# Shaping a minibinder against an Enterococcus acylphosphatase

The target is an acylphosphatase from Enterococcus.

Target sequence: MKKHINVTGRVQGVGFRYTTYQLALEIGLTGTVKNEEDSSVTIEAVGTEAQMAQFLEKLEQPQNPFAKVSHISQSEDPGIKDYDQFRVVY

Starting minibinder: DEEEEKKKLFEYFTKKMFEVFVEKYAEQGGNDRLLEIFLILMEDIFILYRNAGEYSVEEIRAFLKWLLSQLEKQ

Predicted structure:
């Protein structure tokens, strides 16, 4: 399963990518997380259906007192690479 | 003034982040995950600095203290 995920809210400069990176490693997802110029965060995630469901659920309620998620959009994207690790893209 | 106080906070916490990273990196014998976490947190500090006008001094201190604590517990 491969998903393109976009997150809006107070999600840049407040540790959200760090929290996302840690969550992905904990669950065992591979992919990327990137700050976008429009202040959103884009995630490309690869994993099982169960891993993806756990990731998305916890992503809405980050263990970060300073990040605030307003909206998560998601779509399946078969064009996403088969990443072998989870990385922050700059 | 307020802008100068913010700059002092960024200088202090940036120095602390680097000191904590160097000590832990040496102690752990070169940990790639620690390096990745450090780089993520440092870019967030840079972004917070760029957006510092959106936050009070108290908010910036709280953010920086939290970011440092995340590195410290690695």

Every structure and change in binding described here is a computational prediction, not an experimental observation.

## Contacts with the target's helix and loops

Step 1, F63H/Q74Y, is predicted to weaken binding sharply. In the binder's third helix, His63 keeps the old phenylalanine's contacts with target Val14 and Phe66 and adds a hydrogen bond to the backbone of target Gly13. At the binder's tip, Tyr74 hydrogen-bonds to target Gln22 instead of Tyr18. A polar ring may suit the greasy Val14 patch poorly, but either substitution could be responsible.

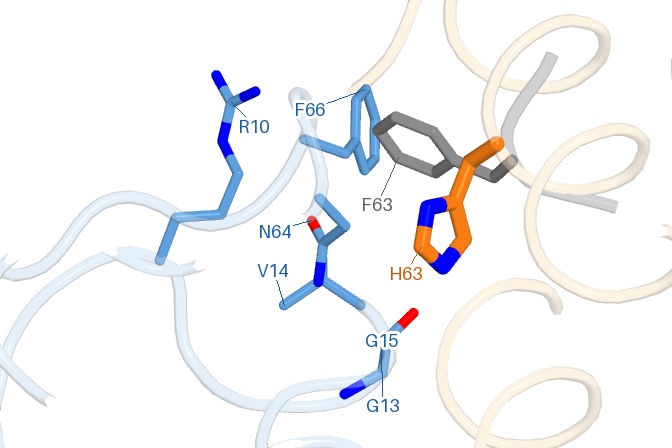
F63H near target Gly13, Val14 and Phe66, with the old side chain gray, the new one orange and target residues blue. Here and below, any dashes link polar atoms that lie close in one sampled model; only those that persist from model to model count as bonds in the text.

Step 2, L41F/E43V, gives a better predicted binder. Both positions lie in the binder's second helix. Phe41 meets target Tyr18 as the leucine did, now ring against ring, while Val43 stays against target Tyr90 but gives up the salt bridge to target Arg17. These contacts don't show which substitution helps. The pair becomes the baseline.

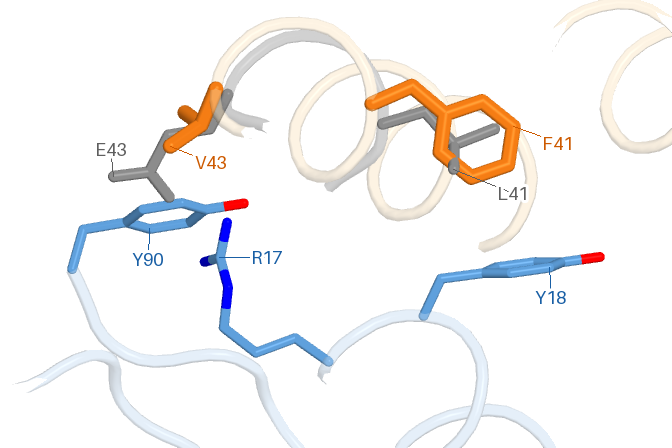
L41F and E43V with target Arg17, Tyr18 and Tyr90.

With I37G/E59D, step 3 falls far behind in the prediction, and the complex cannot be modelled reliably. Binder Ile37 had rested against target Tyr18 and Tyr21, whereas Glu59 only grazed target Phe66. Glycine removes a hydrophobic side chain and tends to destabilize helices, making it the likelier cause.

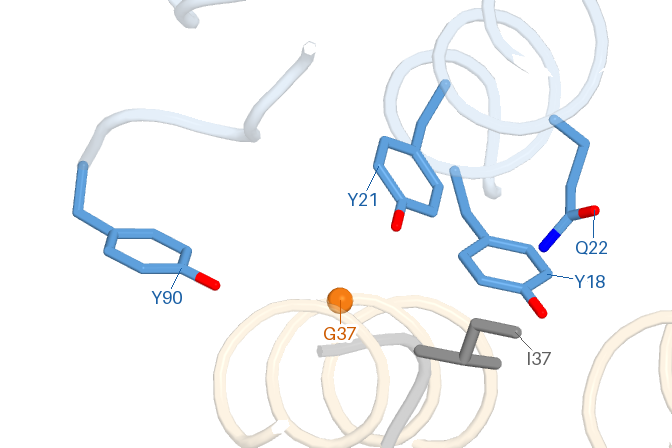
I37G beside target Tyr18 and Tyr21.

The calculation strongly disfavors step 4, E36I/D44N, and again finds no dependable binding mode. In the baseline, binder Glu36 leans on target Tyr21. Binder Asp44 sits against target Gly13, hydrogen-bonds to the backbone of Gly15 and forms a salt bridge with Arg17. Asparagine has a similar shape but no charge, which may matter in such a site, although Ile36 could also contribute.

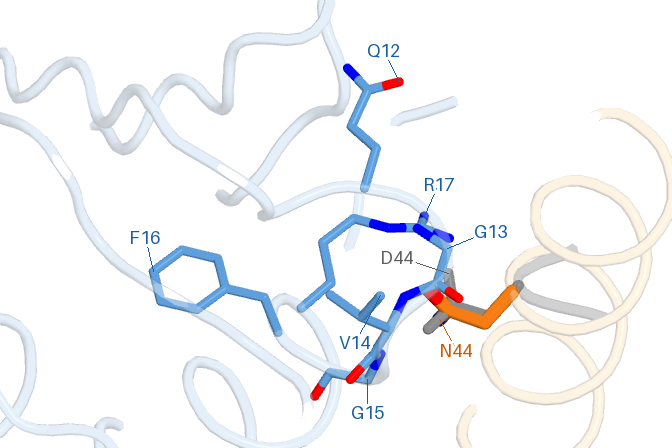
D44N, laid onto the earlier design's pose, near target Gly13, Gly15 and Arg17.

Step 5, Y55I/E59S, is a much poorer predicted binder, with an uncertain placement on the target. Tyr55, in a binder loop, had lain against target Arg10, and isoleucine lacks the flat face that an aromatic ring offers arginine. Binder Glu59 has little direct contact, but both variants that replace it fare badly, so it may matter too.

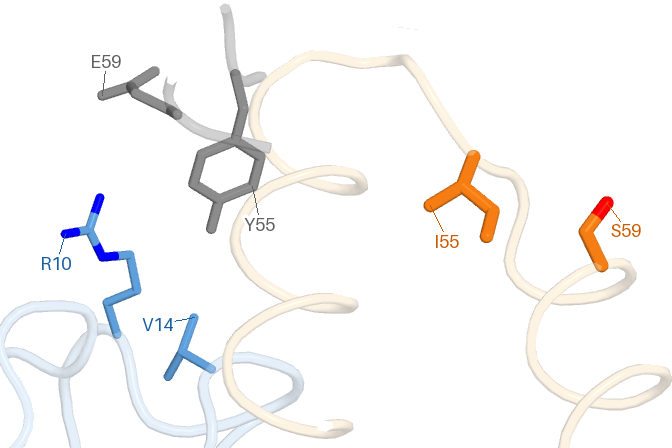
Y55I and E59S, laid onto the earlier design's pose, with target Arg10 and Val14.

## Around the target's Arg17

Step 6, V43D/A62Q, is predicted to strengthen binding. Binder Asp43 keeps the contact with target Tyr90 and restores a salt bridge to target Arg17, which now has two neighboring aspartates facing it. In the third helix, Gln62 offers target Phe66 a longer side chain than alanine did. Either could help, and both are carried into the baseline.

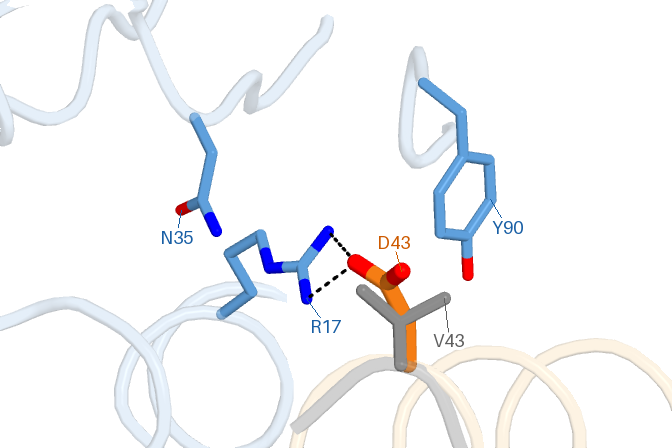
V43D with target Arg17 and Tyr90.

D43E/D44S puts step 7 far behind in the prediction. Binder Glu43 still pairs with target Arg17 and touches Tyr90. Binder Ser44, however, only brushes target Gly13, Gly15 and Arg17, losing both the backbone hydrogen bond and the salt bridge. Serine seems too short, as well as uncharged, to stand in for aspartate here.

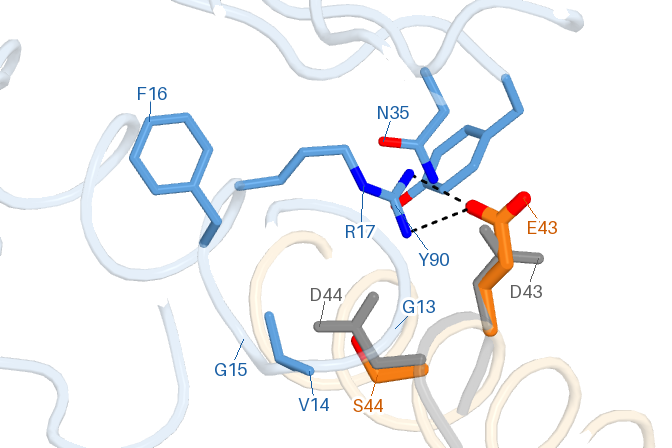
D43E and D44S near target Gly13, Gly15, Arg17 and Tyr90.

## The hydrophobic face of the binder's second helix

Step 8, I40Y alone, is strongly disfavored by the calculation. Binder Ile40 nestles among target Arg17, Tyr18, Tyr21 and Val88, with its backbone hydrogen-bonded to Tyr90. Tyrosine keeps that bond but trades the Arg17 and Tyr18 contacts for one with the Tyr90 side of the site. Binder Arg33 and Glu36 also lose touch with target Tyr21, and Arg33 with Leu25. The ring appears too bulky to let the helix settle.

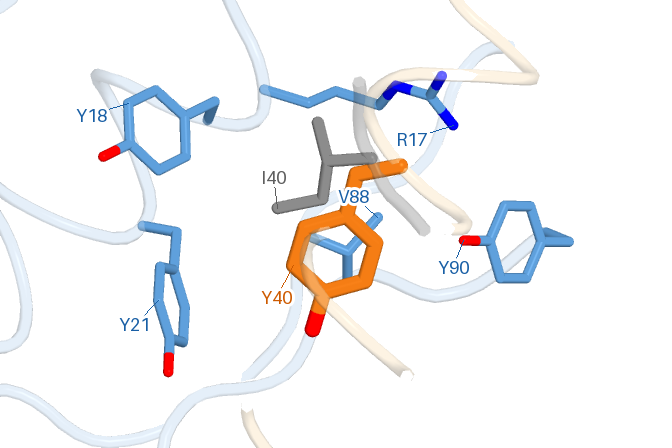
I40Y among target Arg17, Tyr18, Tyr21, Val88 and Tyr90.

Step 9, I40L, leaves predicted binding about the same. Leucine loses target Tyr21 but keeps Arg17, Tyr18, Val88 and the backbone bond to Tyr90. Binder Trp66 gains a contact with target Thr19, as it also does with Tyr40. An aliphatic side chain of this size seems to fit with either branching pattern. The baseline keeps Ile40.

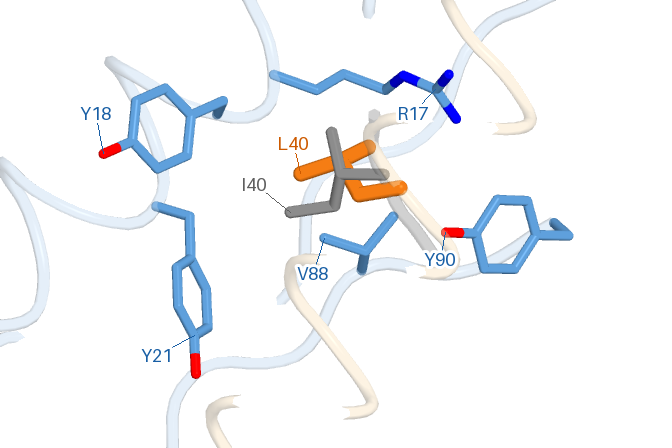
L40 in the I40L variant among target Arg17, Tyr18, Tyr21, Val88 and Tyr90.

Step 10, F41W/Q62E, yields a poorer predicted binder. Binder Trp41 still meets target Tyr18, and Glu62 still meets target Phe66. Further away, binder Arg33 leaves target Tyr21, and binder Glu36 loses the hydrogen bond it makes in the baseline to the backbone of target Val88. The larger ring or the new charge could be the cause.

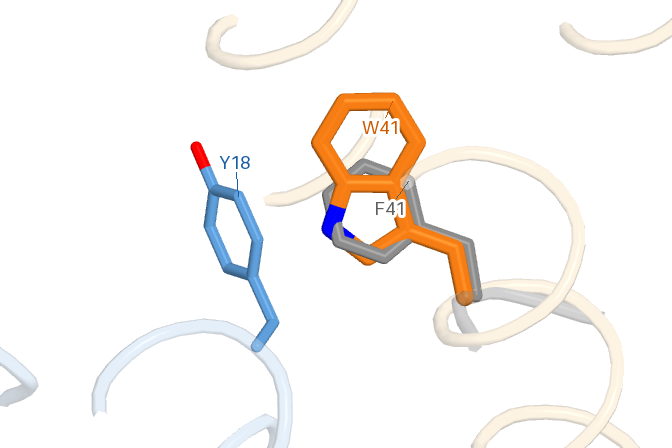
F41W against target Tyr18.

## The polar side of the binder's second helix and its neighbors

In step 11, D43E/Q62M is predicted to weaken binding. Binder Glu43 retains the salt bridge to target Arg17, though it lies less snugly against that side chain than aspartate, and Met62 retains the contact with target Phe66. So little changes that the contacts don't explain the drop. Still, D43E costs less in this pairing than alongside D44S, which suggests the serine drove much of the loss in step 7.

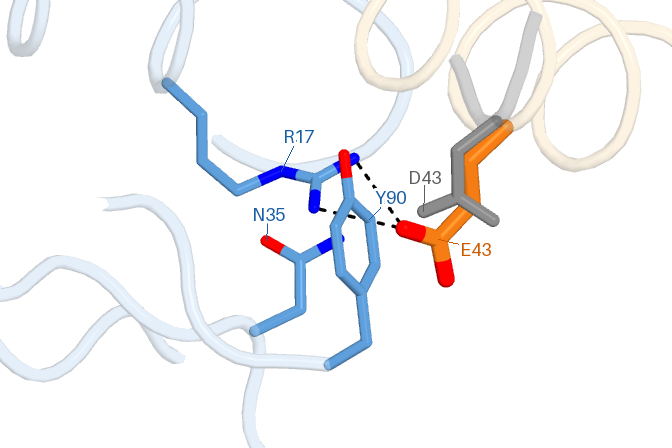
D43E with target Arg17 and Tyr90.

F41Y/D44S makes step 12 a far poorer predicted binder, with no trustworthy model of the complex. Tyr41 adds a hydroxyl to the binder ring that faced target Tyr18, and Ser44 again removes the carboxylate that engaged target Gly15 and Arg17. Losing Asp44 is the recurring suspect, so this says little about tyrosine at 41.

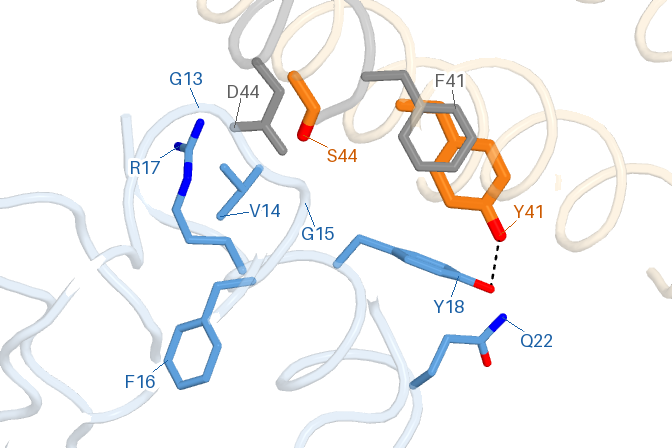
F41Y and D44S with target Gly15, Arg17 and Tyr18.

Step 13, I40F/D44V, is also predicted to weaken binding greatly, and its docking is unresolved. Phenylalanine brings a ring to binder position 40, where tyrosine fitted poorly. Valine at 44 can neither hydrogen-bond through its side chain to the target's loop nor pair with target Arg17. Either might be enough.

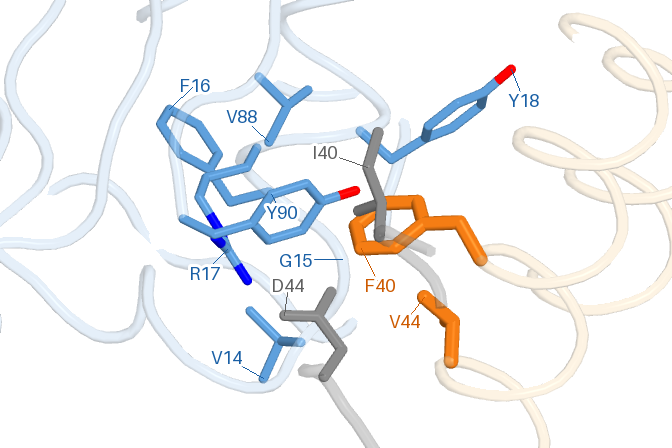
I40F and D44V with target Gly15, Arg17, Tyr18, Val88 and Tyr90.

Step 14, E36D/D43H, comes out about level in the prediction. The shorter Asp36 swaps the binder's hydrogen bond to the target Val88 backbone for one to target Tyr21. His43 replaces the salt bridge to target Arg17 with a hydrogen bond and still lies against Arg17 and Tyr90. A negative charge at 43 therefore looks optional, unless the two substitutions offset each other. The baseline stands.

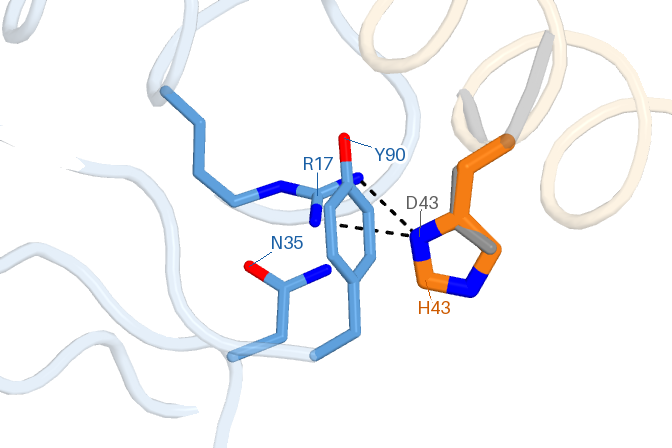
D43H with target Arg17 and Tyr90.

## The rim near the target's Tyr90

Step 15, L39F, makes no real difference to predicted binding. Binder Leu39, in the second helix, only skims target Tyr90, and the larger phenylalanine does no more.

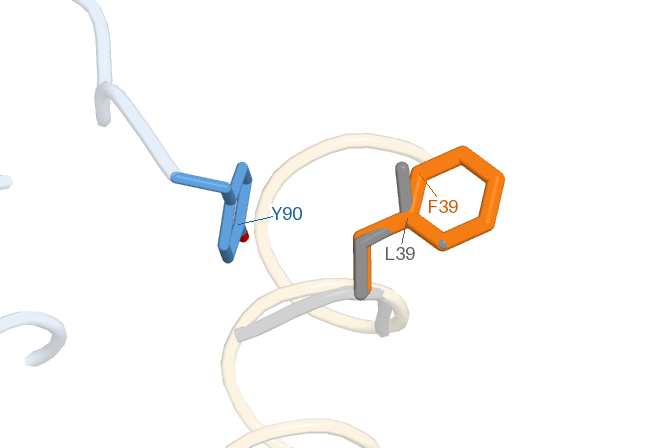
L39F near target Tyr90.

Step 16, L39A, is likewise neutral in the calculation. Alanine has the same marginal contact with target Tyr90. Since neither adding nor removing bulk matters, this position probably contributes little, and Leu39 stays.

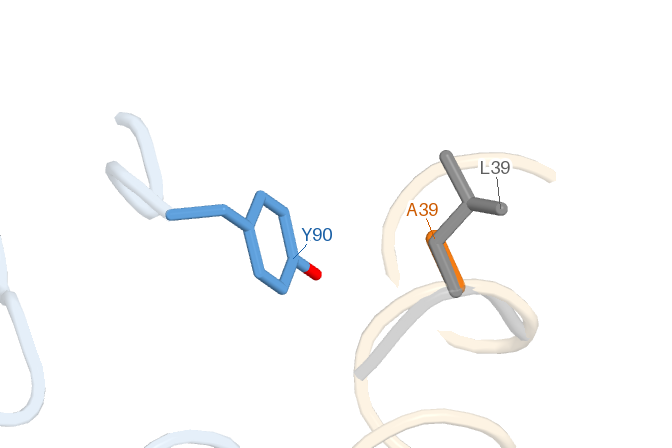
L39A near target Tyr90.

## Around the target's Tyr18 and Phe66

With F41L/Q62E, step 17 roughly matches the baseline in the prediction and is not kept. Binder Leu41 and Glu62 maintain the contacts with target Tyr18 and Phe66, respectively, and binder Trp66 picks up target Pro65. Binder Arg33 and Glu36 lose the same contacts as in step 10, so those losses alone can't explain that result. The two variants differ only at 41, where the calculation prefers leucine to tryptophan, perhaps because of size.

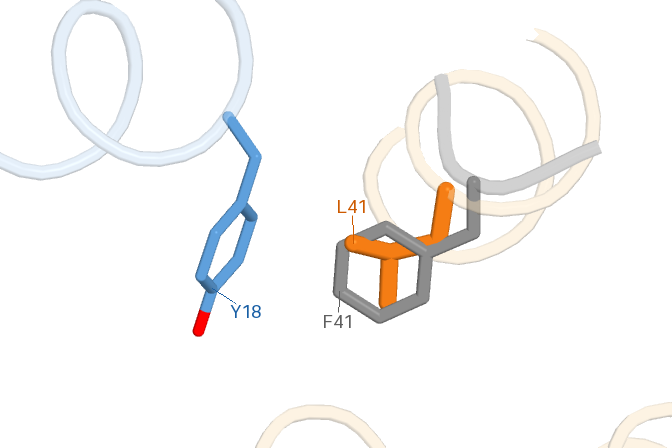
F41L against target Tyr18.

Step 18, I40D/Q70L, comes out far behind in the prediction. Binder Asp40 gains a salt bridge to target Arg17 but loses target Tyr18 and Tyr21, and binder Arg33 and Glu36 come away from Tyr21 too. In the third helix, Leu70 still touches target Tyr18 but cannot make glutamine's hydrogen bond. The new ion pair apparently fails to repay the lost hydrophobic contacts and hydrogen bond.

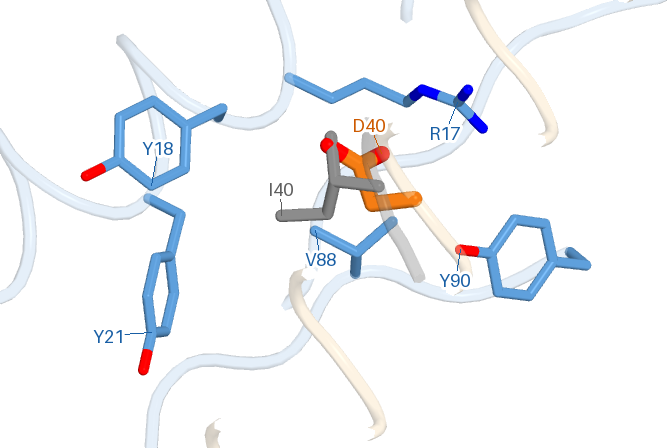
I40D among target Arg17, Tyr18, Tyr21, Val88 and Tyr90.

Step 19, F63I, is favored by the calculation. Binder Ile63 keeps target Val14 and Phe66 while dropping the contact that phenylalanine makes with Gly15 in the baseline. Nearby, binder Asp44 gains a hydrogen bond to the target Gly13 backbone, binder Ile47 touches target Gln12, and binder Trp66 touches target Pro65. A smaller side chain that is still hydrophobic may let these neighbors seat more closely. Ile63 joins the baseline.

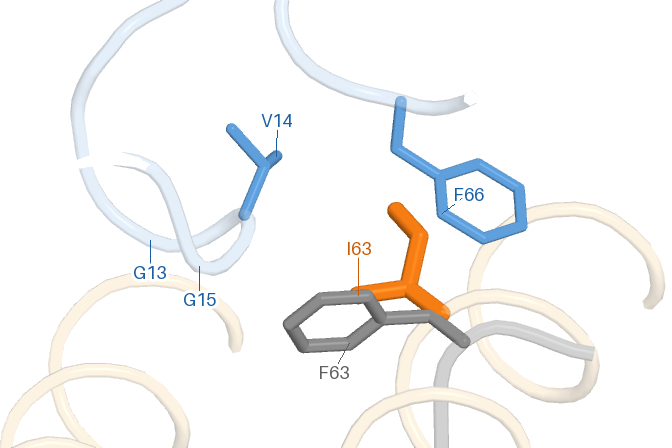
F63I with target Gly13, Val14, Gly15 and Phe66.

## What the target wants

The best design overall carries L41F/E43D/A62Q/F63I relative to the start. It is a far better predicted binder, and its interface is modelled with confidence.

Final minibinder: DEEEEKKKLFEYFTKKMFEVFVEKYAEQGGNDRLLEIFLIFMDDIFILYRNAGEYSVEEIRQILKWLLSQLEKQ

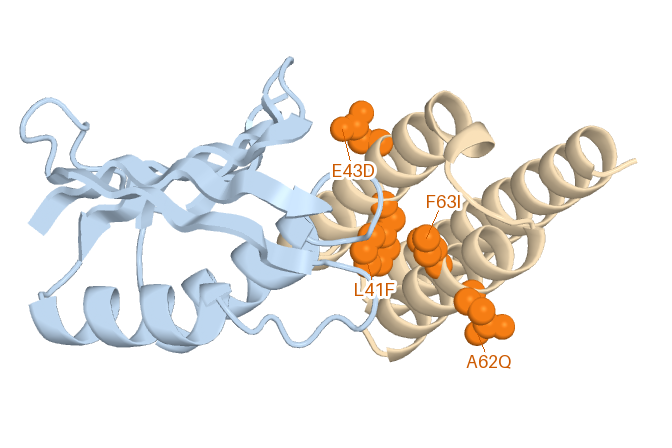
The final complex, with the target pale blue, the binder pale orange and side chains that differ from the start shown as orange spheres.

The predictions favor an aspartate at binder position 44, where it engages target Arg17 and the backbone of Gly13 and Gly15. Every variant lacking it falls far behind, though each also carries a second substitution. Position 43 is more flexible: aspartate is in the best design, and histidine looks comparable.

Against the target's Tyr18 and Tyr21, the calculation favors medium-sized hydrophobic side chains on the binder: isoleucine at 37, isoleucine or leucine at 40, and phenylalanine or leucine at 41. Against target Val14 and Phe66, it prefers isoleucine to phenylalanine at 63, with Gln62 and Trp66 alongside. Binder Tyr55 against target Arg10, and Gln70 and Gln74 bonded to target Tyr18, look worth keeping, although none was changed alone. Position 39 appears free to vary.

The predictions argue against an aromatic ring at 40 and tryptophan at 41, and less directly against glycine at 37, a charge at 40 or histidine at 63. A new hydrogen bond or salt bridge is no guarantee of better predicted binding here, especially when it comes at the expense of a well-fitted hydrophobic side chain.